The binder covers a mostly helical surface of an HD domain-containing protein from Fibrobacteraceae. This surface combines a nonpolar patch of cysteine, methionine and alanine with a short loop, several acidic side chains and a group of lysines and arginines. The 70-residue minibinder meets it with its first helix, third helix and C-terminal tail.

Target sequence: MLSFADAYKIAANVHNGQQDKAGEPYIDFLQNVADYLKNKGETEEVQTLAILQDLTTGATKKTADEIVALGVPAETVDLIEKMTYHKNQSWIDEYSCKLMAQGVPAEEATYESREKDFVRFVETLKENPVAAKAKSAILNVLLEEKYIRRQERRELKTQFRLKKYKAAIEALGV

Starting binder sequence: SAEEFEARVKRLVEKTLAFGLGRRKGASDATLDRLRREIEEILDANNAVRARAEEVRMFVDRRVTGAADD

Predicted complex (target, then binder):
């Protein structure tokens, strides 16, 4: 099993040059997520998955094979891919059409459909307690004041993003 | 029925989106005129669907421009 220290080195390398929402190195955000989990008494396994969980996002521009070549076990890369959200635009559009047919305004229909799609995604993780805990932790950290720009706090877009995160945390139940 | 009404709203969204994307991509006048006629046929067939036309247009505008993307 990959150690936390080795996982941190890989993540720091892959995320090099990325910034978090606070404008700091992305690896420092992921360390904050691992620290959140440590403070809750979660295992090193959960902390390690938390540091690795964003390796397969589009921002890294890395394929699964490239990440395996960097030293992440193939089974861990498979799990990380399952933990990476890819919105289902077709499903979102269809659900939006149902809401608009019921008389819901277009803007509300769009944001509710996006929230529902994200909740559907995180519910797929509940069978893996380690993945569910890692995902819940990153969402909880993203709700911290540091990661919500003051000038954006009142924007409707931001309010719906935070609501979506809270709904997903509740659905995960950890 | 509610399922039939929902299906008509969905078809209106599909045609309106095809029109909006086609217009941005420079589709032929003939293609745009056909889509416009198909949209009008959907609207003329059902007054309740016509009552949704403005919300559908706003939904499509957001989808075409990406304004709702996070």

All structures and effects here are computed rather than measured, with each effect drawn from a comparison of predicted interfaces. Every design changes the binder and is judged against the template, meaning the best design so far, initially the starting sequence.

## Design 1: L43A

The L43A variant is predicted to leave this binder far less able to bind the target. Leu43, in the binder's second helix, has no consistent target contact, yet with alanine there the binder cannot be placed reliably. The larger side chain may support the binder's own fold.

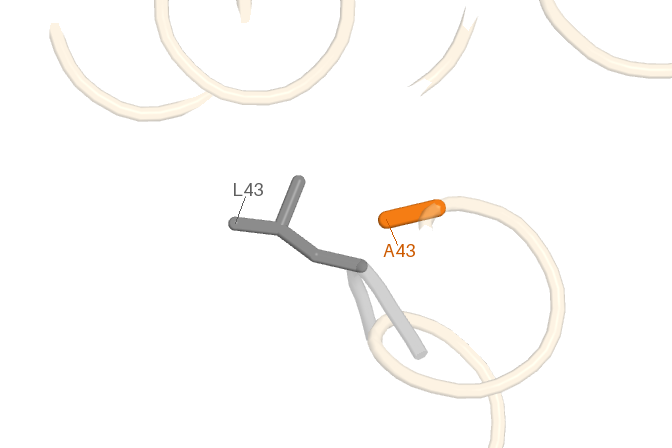
L43A is shown with the old side chain gray and the new one orange; target residues, blue in other close-ups, are too distant to appear. The close-ups each come from a single predicted structure, whose polar contacts are dashed; the discussion ignores those that don't recur across predictions.

## Design 2: D69W

On this prediction, D69W would make binding weaker. Asp69 in the binder's tail forms salt bridges with target Lys87 and Arg114, plus a backbone hydrogen bond to Lys157. Tryptophan replaces that charge with bulk, but the resulting complex is too uncertain to interpret.

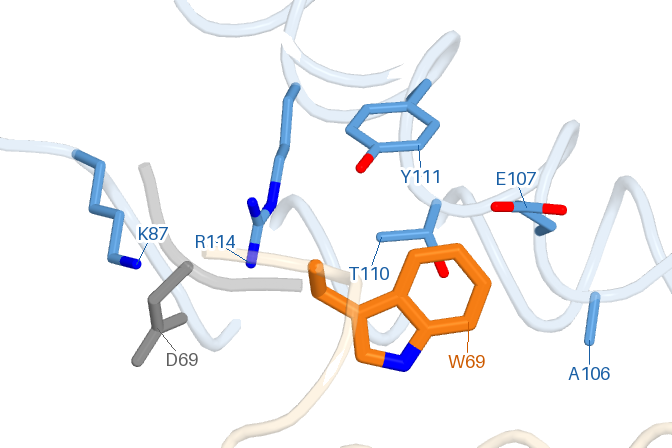
D69W is laid onto the earlier pose, near target Lys87, Tyr111 and Arg114.

## Design 3: R62Y+R63M

As far as predicted binding goes, R62Y+R63M is highly detrimental. On the binder's third helix, Arg62 pairs with target Glu107, while Arg63 pairs with target Asp93 and rests against Gln89. Both charges disappear and no dependable binding arrangement emerges, so neither change can be blamed alone.

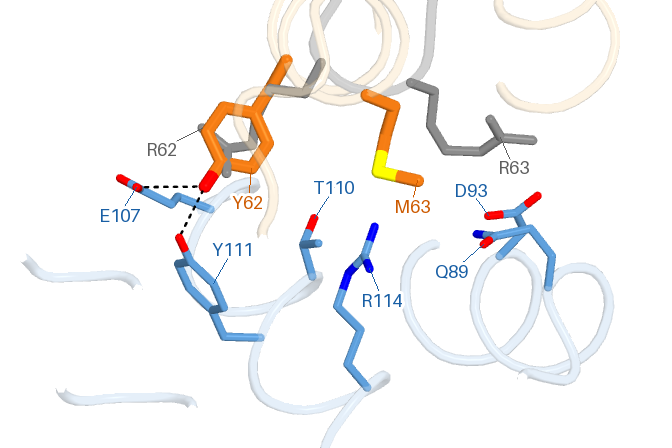
R62Y+R63M appears with target residues including Gln89, Asp93 and Glu107.

## Design 4: E55D+D70E

The E55D+D70E variant is expected to leave the binder better able to bind. On the third helix, the shorter Asp55 keeps the contact with target Pro105 and the hydrogen bond to the Ala106 backbone, and adds packing against Ala106. In the tail, position 70 trades contact with target Lys157 for a salt bridge to Lys87. Either change could be responsible, and both enter the template.

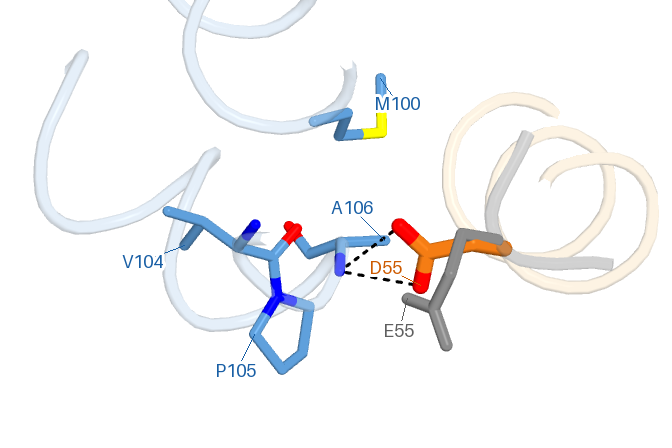
E55D is shown beside target Met100, Val104, Pro105 and Ala106.

## Design 5: M58R

On this prediction, M58R would strengthen binding. Met58 on the binder's third helix only grazes target Ala106, and arginine makes no lasting contact here, so local contacts do not explain the gain. The first helix shifts its contacts, with binder Val13 reaching target Met100 and binder Phe5 leaving target Ala101. M58R is carried forward.

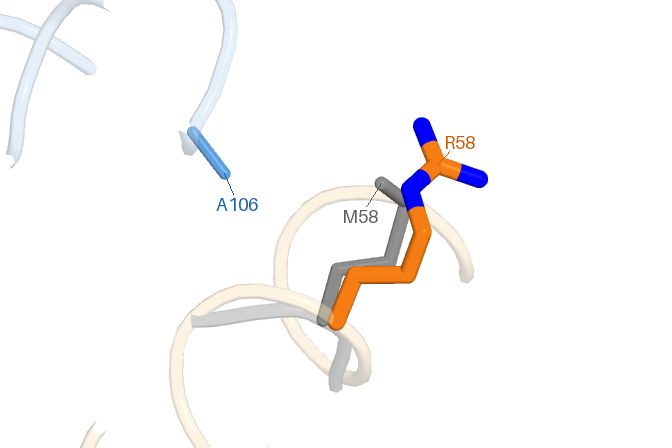
M58R is shown near target Ala106.

## Design 6: R52F

For binding the target, R52F is modelled as very harmful. Arg52 on the binder's third helix hydrogen-bonds to the backbone of target Met100. A phenylalanine side chain cannot donate that bond, which may be why the variant has no convincing placement.

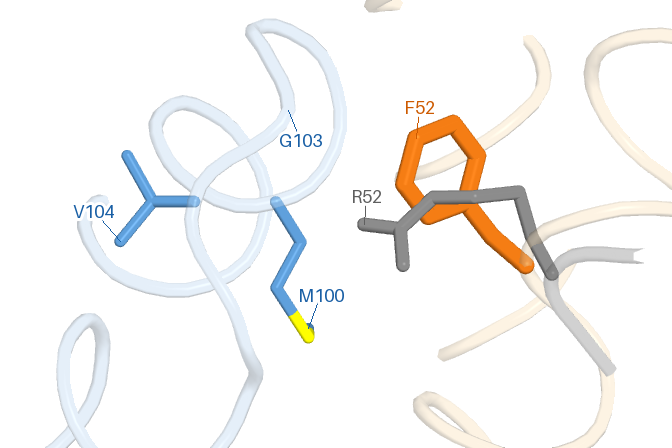
R52F appears beside target Met100, Gly103 and Val104.

## Design 7: R62L

The R62L variant is predicted to bind the target better. In this template, binder Arg62 only brushes target Glu107, whereas leucine packs against it, and binder Ala68 gains contact with target Tyr111. Glutamate has a nonpolar stem beneath its charged tip, which leucine may suit. R62L joins the template.

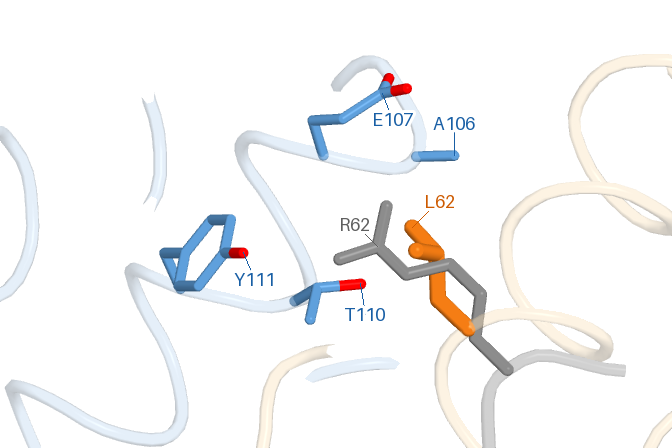
R62L is shown with target Ala106, Glu107, Thr110 and Tyr111.

## Design 8: R63V

By this calculation, R63V would make binding much weaker. Binder Arg63 lies against target Gln89 and forms a salt bridge with Asp93; with valine, the binder's position becomes uncertain. Together with R62Y+R63M, this suggests that the site needs a long, positively charged side chain.

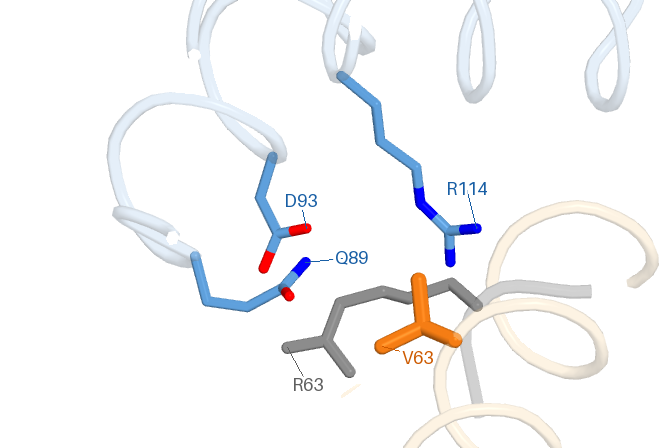
R63V appears with target Gln89, Asp93 and Arg114.

## Design 9: D55I

As far as predicted binding goes, D55I is roughly neutral. Isoleucine gives up the hydrogen bond to the target's Ala106 backbone, but removes a negative charge near Glu107 and extends the packing to Met100, Gly103 and Val104. These effects plausibly cancel, and the template keeps Asp55.

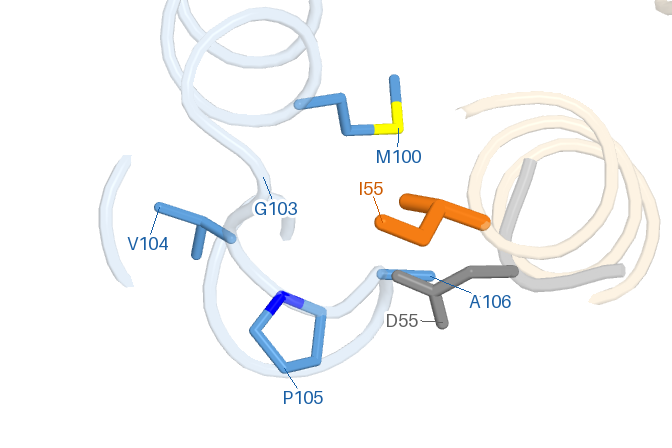
D55I is shown against target Met100 and Gly103 through Ala106.

## Design 10: D69Y

The D69Y variant is expected to leave the binder about as able to bind as before. Tyrosine loses the salt bridges to target Lys87 and Arg114, and rests against Lys157 without the earlier backbone hydrogen bond. That packing may compensate for the losses. Asp69 stays in the template.

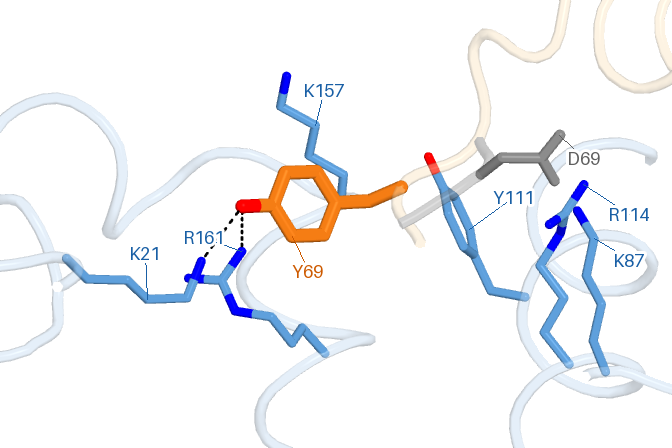
D69Y appears among target residues including Lys87, Arg114 and Lys157.

## Design 11: L62K

On this prediction, L62K would weaken binding greatly. Lysine replaces leucine's packing with a salt bridge to target Glu107. Among other shifts, binder Lys10 loses its salt bridge to target Glu94, and binder Ala68 leaves target Tyr111. A new charge pair need not repay the cost of shedding water, and nonpolar contact seems to serve position 62 better.

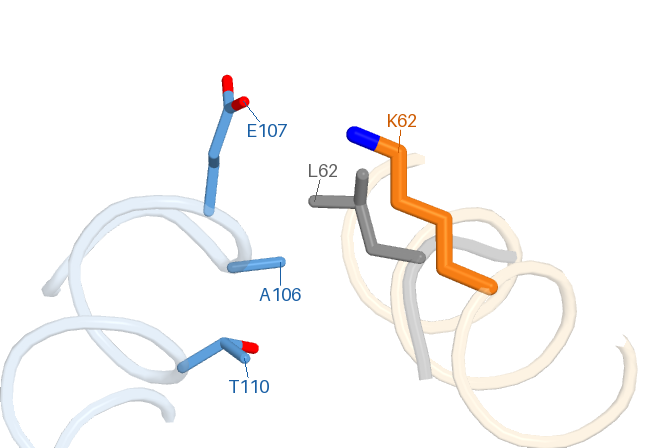
L62K is shown beside target Ala106, Glu107 and Thr110.

## Design 12: V56Y+A68E

For modelled binding, V56Y+A68E is strongly detrimental. On the binder's third helix, Tyr56 presses against target Met100, which valine hardly reaches. In the tail, Glu68 loses alanine's contact with target Tyr111, and neighbouring Asp69 loses its bridge to target Lys87. A disturbed tail is one possible cause, but the two changes cannot be separated.

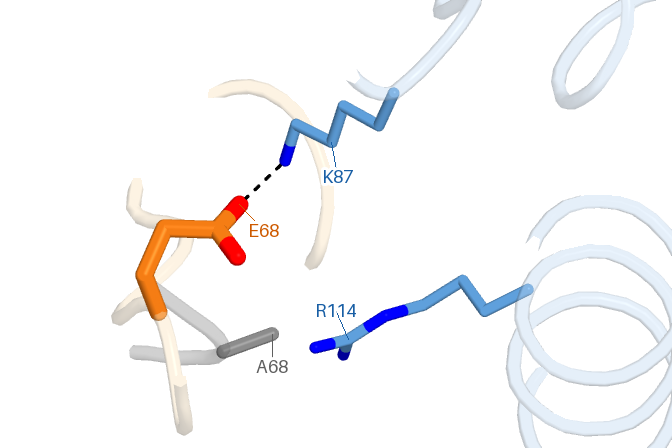
A68E is shown near target Lys87 and Arg114, with the old binder laid onto the new pose.

## Design 13: E70D

The E70D variant is predicted to leave the binder better able to bind. Binder Glu70 only skims target Lys157 and Lys164, while aspartate lies against Arg161 and forms salts bridges with both Arg161 and Lys164. These pairings probably explain the gain. The template takes this change, which restores the starting residue.

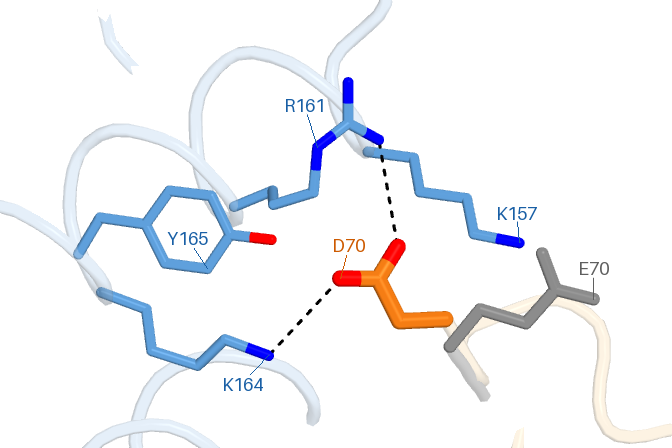
E70D appears with target Lys157, Arg161, Lys164 and Tyr165.

## Design 14: E6L

As computed, E6L would make binding weaker. Glu6 on the binder's first helix touches target Ala101, whereas leucine meets Cys97 and Lys98. Other contacts come and go, with binder Lys10 leaving target Ala101 and binder Val13 leaving target Met100. The helix may sit less well as a whole.

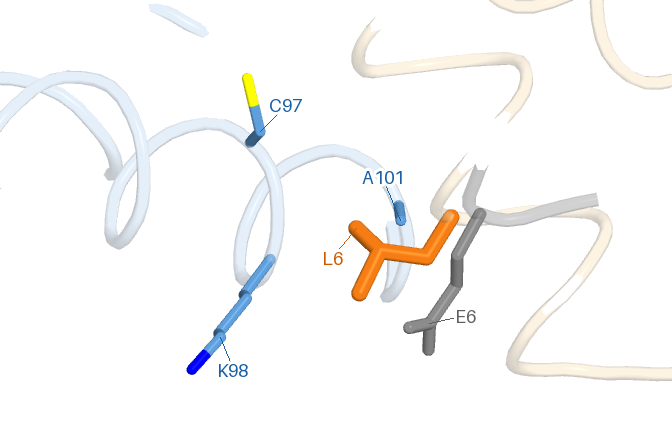
E6L is shown near target Cys97, Lys98 and Ala101, with the old binder laid onto the new pose.

## Design 15: I42V

As far as binding goes, I42V is predicted to be about neutral. Neither side chain at this second-helix position holds a target contact, although binder Lys10 loses touch with target Ala101. The small trim appears tolerated but is not carried forward.

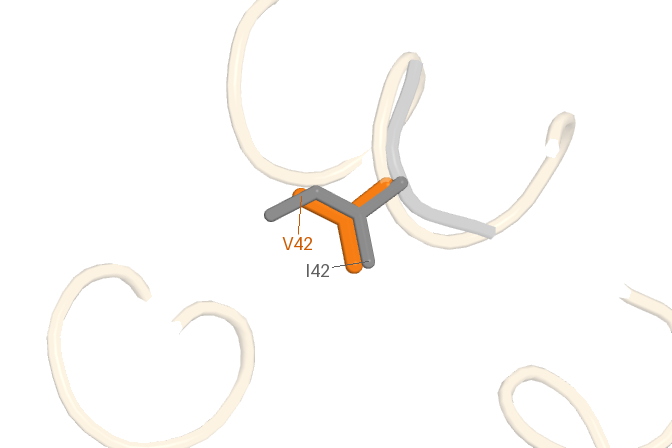
I42V is shown with no target residue close enough to draw.

## Design 16: D69Q

The D69Q variant is expected to bind the target less well. Glutamine offers a hydrogen bond to target Lys87 in place of aspartate's salt bridges and backbone bond, and binder Asp70 loses its bridge to target Lys164. Unlike tyrosine, glutamine seems to bring no packing to offset the missing charge.

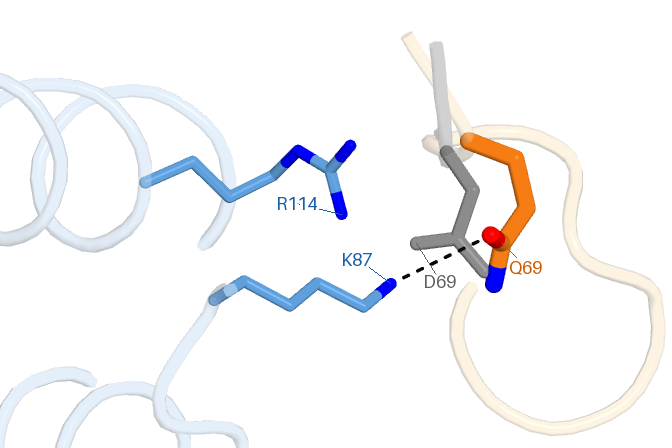
D69Q appears beside target Lys87 and Arg114.

## Design 17: V9Y+A67D

On this prediction, V9Y+A67D would weaken binding. On the binder's first helix, Tyr9 extends valine's contact with target Ala101 to Cys97 and Met100. In the tail, Asp67 pairs with target Lys87, where alanine only grazes Lys157. These added contacts do not explain the decline, and neither change is tested alone.

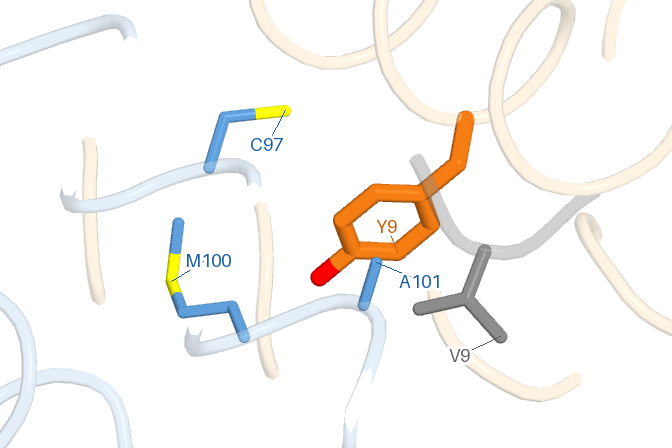
V9Y is shown against target Cys97, Met100 and Ala101.

## Design 18: L17F

For predicted binding, L17F is highly detrimental. Leu17 on the binder's first helix rests against target Asp93. Phenylalanine holds no such contact, and binder Lys10 also loses target Glu94 and Ala101. The rigid ring may fit poorly and displace the helix.

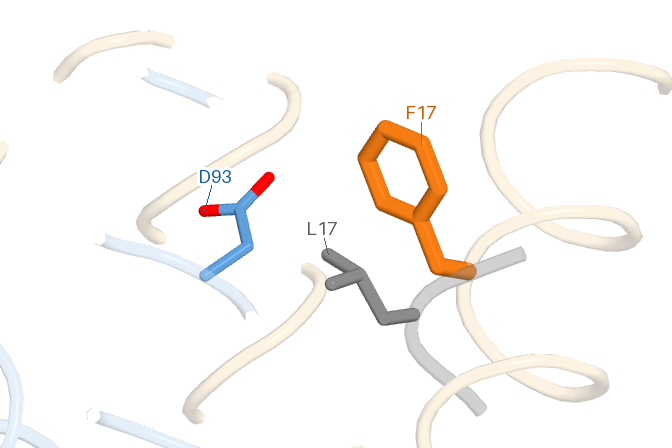
L17F appears near target Asp93.

## What this target wants

Design 13 is the best of the series, with predicted binding far better than that of the start. Its net changes are E55D+M58R+R62L.

Final binder sequence: SAEEFEARVKRLVEKTLAFGLGRRKGASDATLDRLRREIEEILDANNAVRARAEDVRRFVDLRVTGAADD

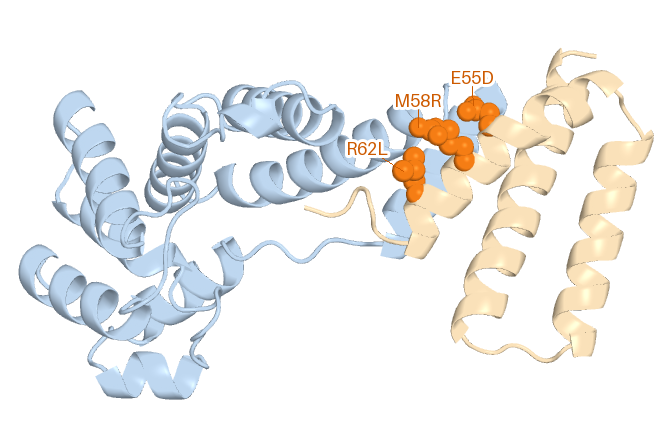
The final complex has the target in pale blue and the binder in pale orange, with side chains that differ from the start as orange spheres.

On the binder's third helix, the predictions favor arginine at 52 for the target's Met100 backbone, arginine at 63 for Asp93, and leucine at 62 against Glu107. Position 55 accepts aspartate or isoleucine. Arginine is preferred at 58, and in the final complex it does reach target Ala106 and Glu107. Binder Phe59, never varied, covers target Ser96, Met100 and Ala106.

On the first helix, binder Val9, Lys10 and Val13 cover the target's nonpolar patch, with glutamate favored over leucine at 6 and leucine over phenylalanine at 17. The target's basic group suits an acidic tail, with aspartate at 69 and 70, although tyrosine does about as well at 69.

The predictions argue against replacing binder Arg52 or Arg63, placing lysine at 62, placing glutamine or tryptophan at 69, and shrinking Leu43 to alanine, even though that residue lies off the interface.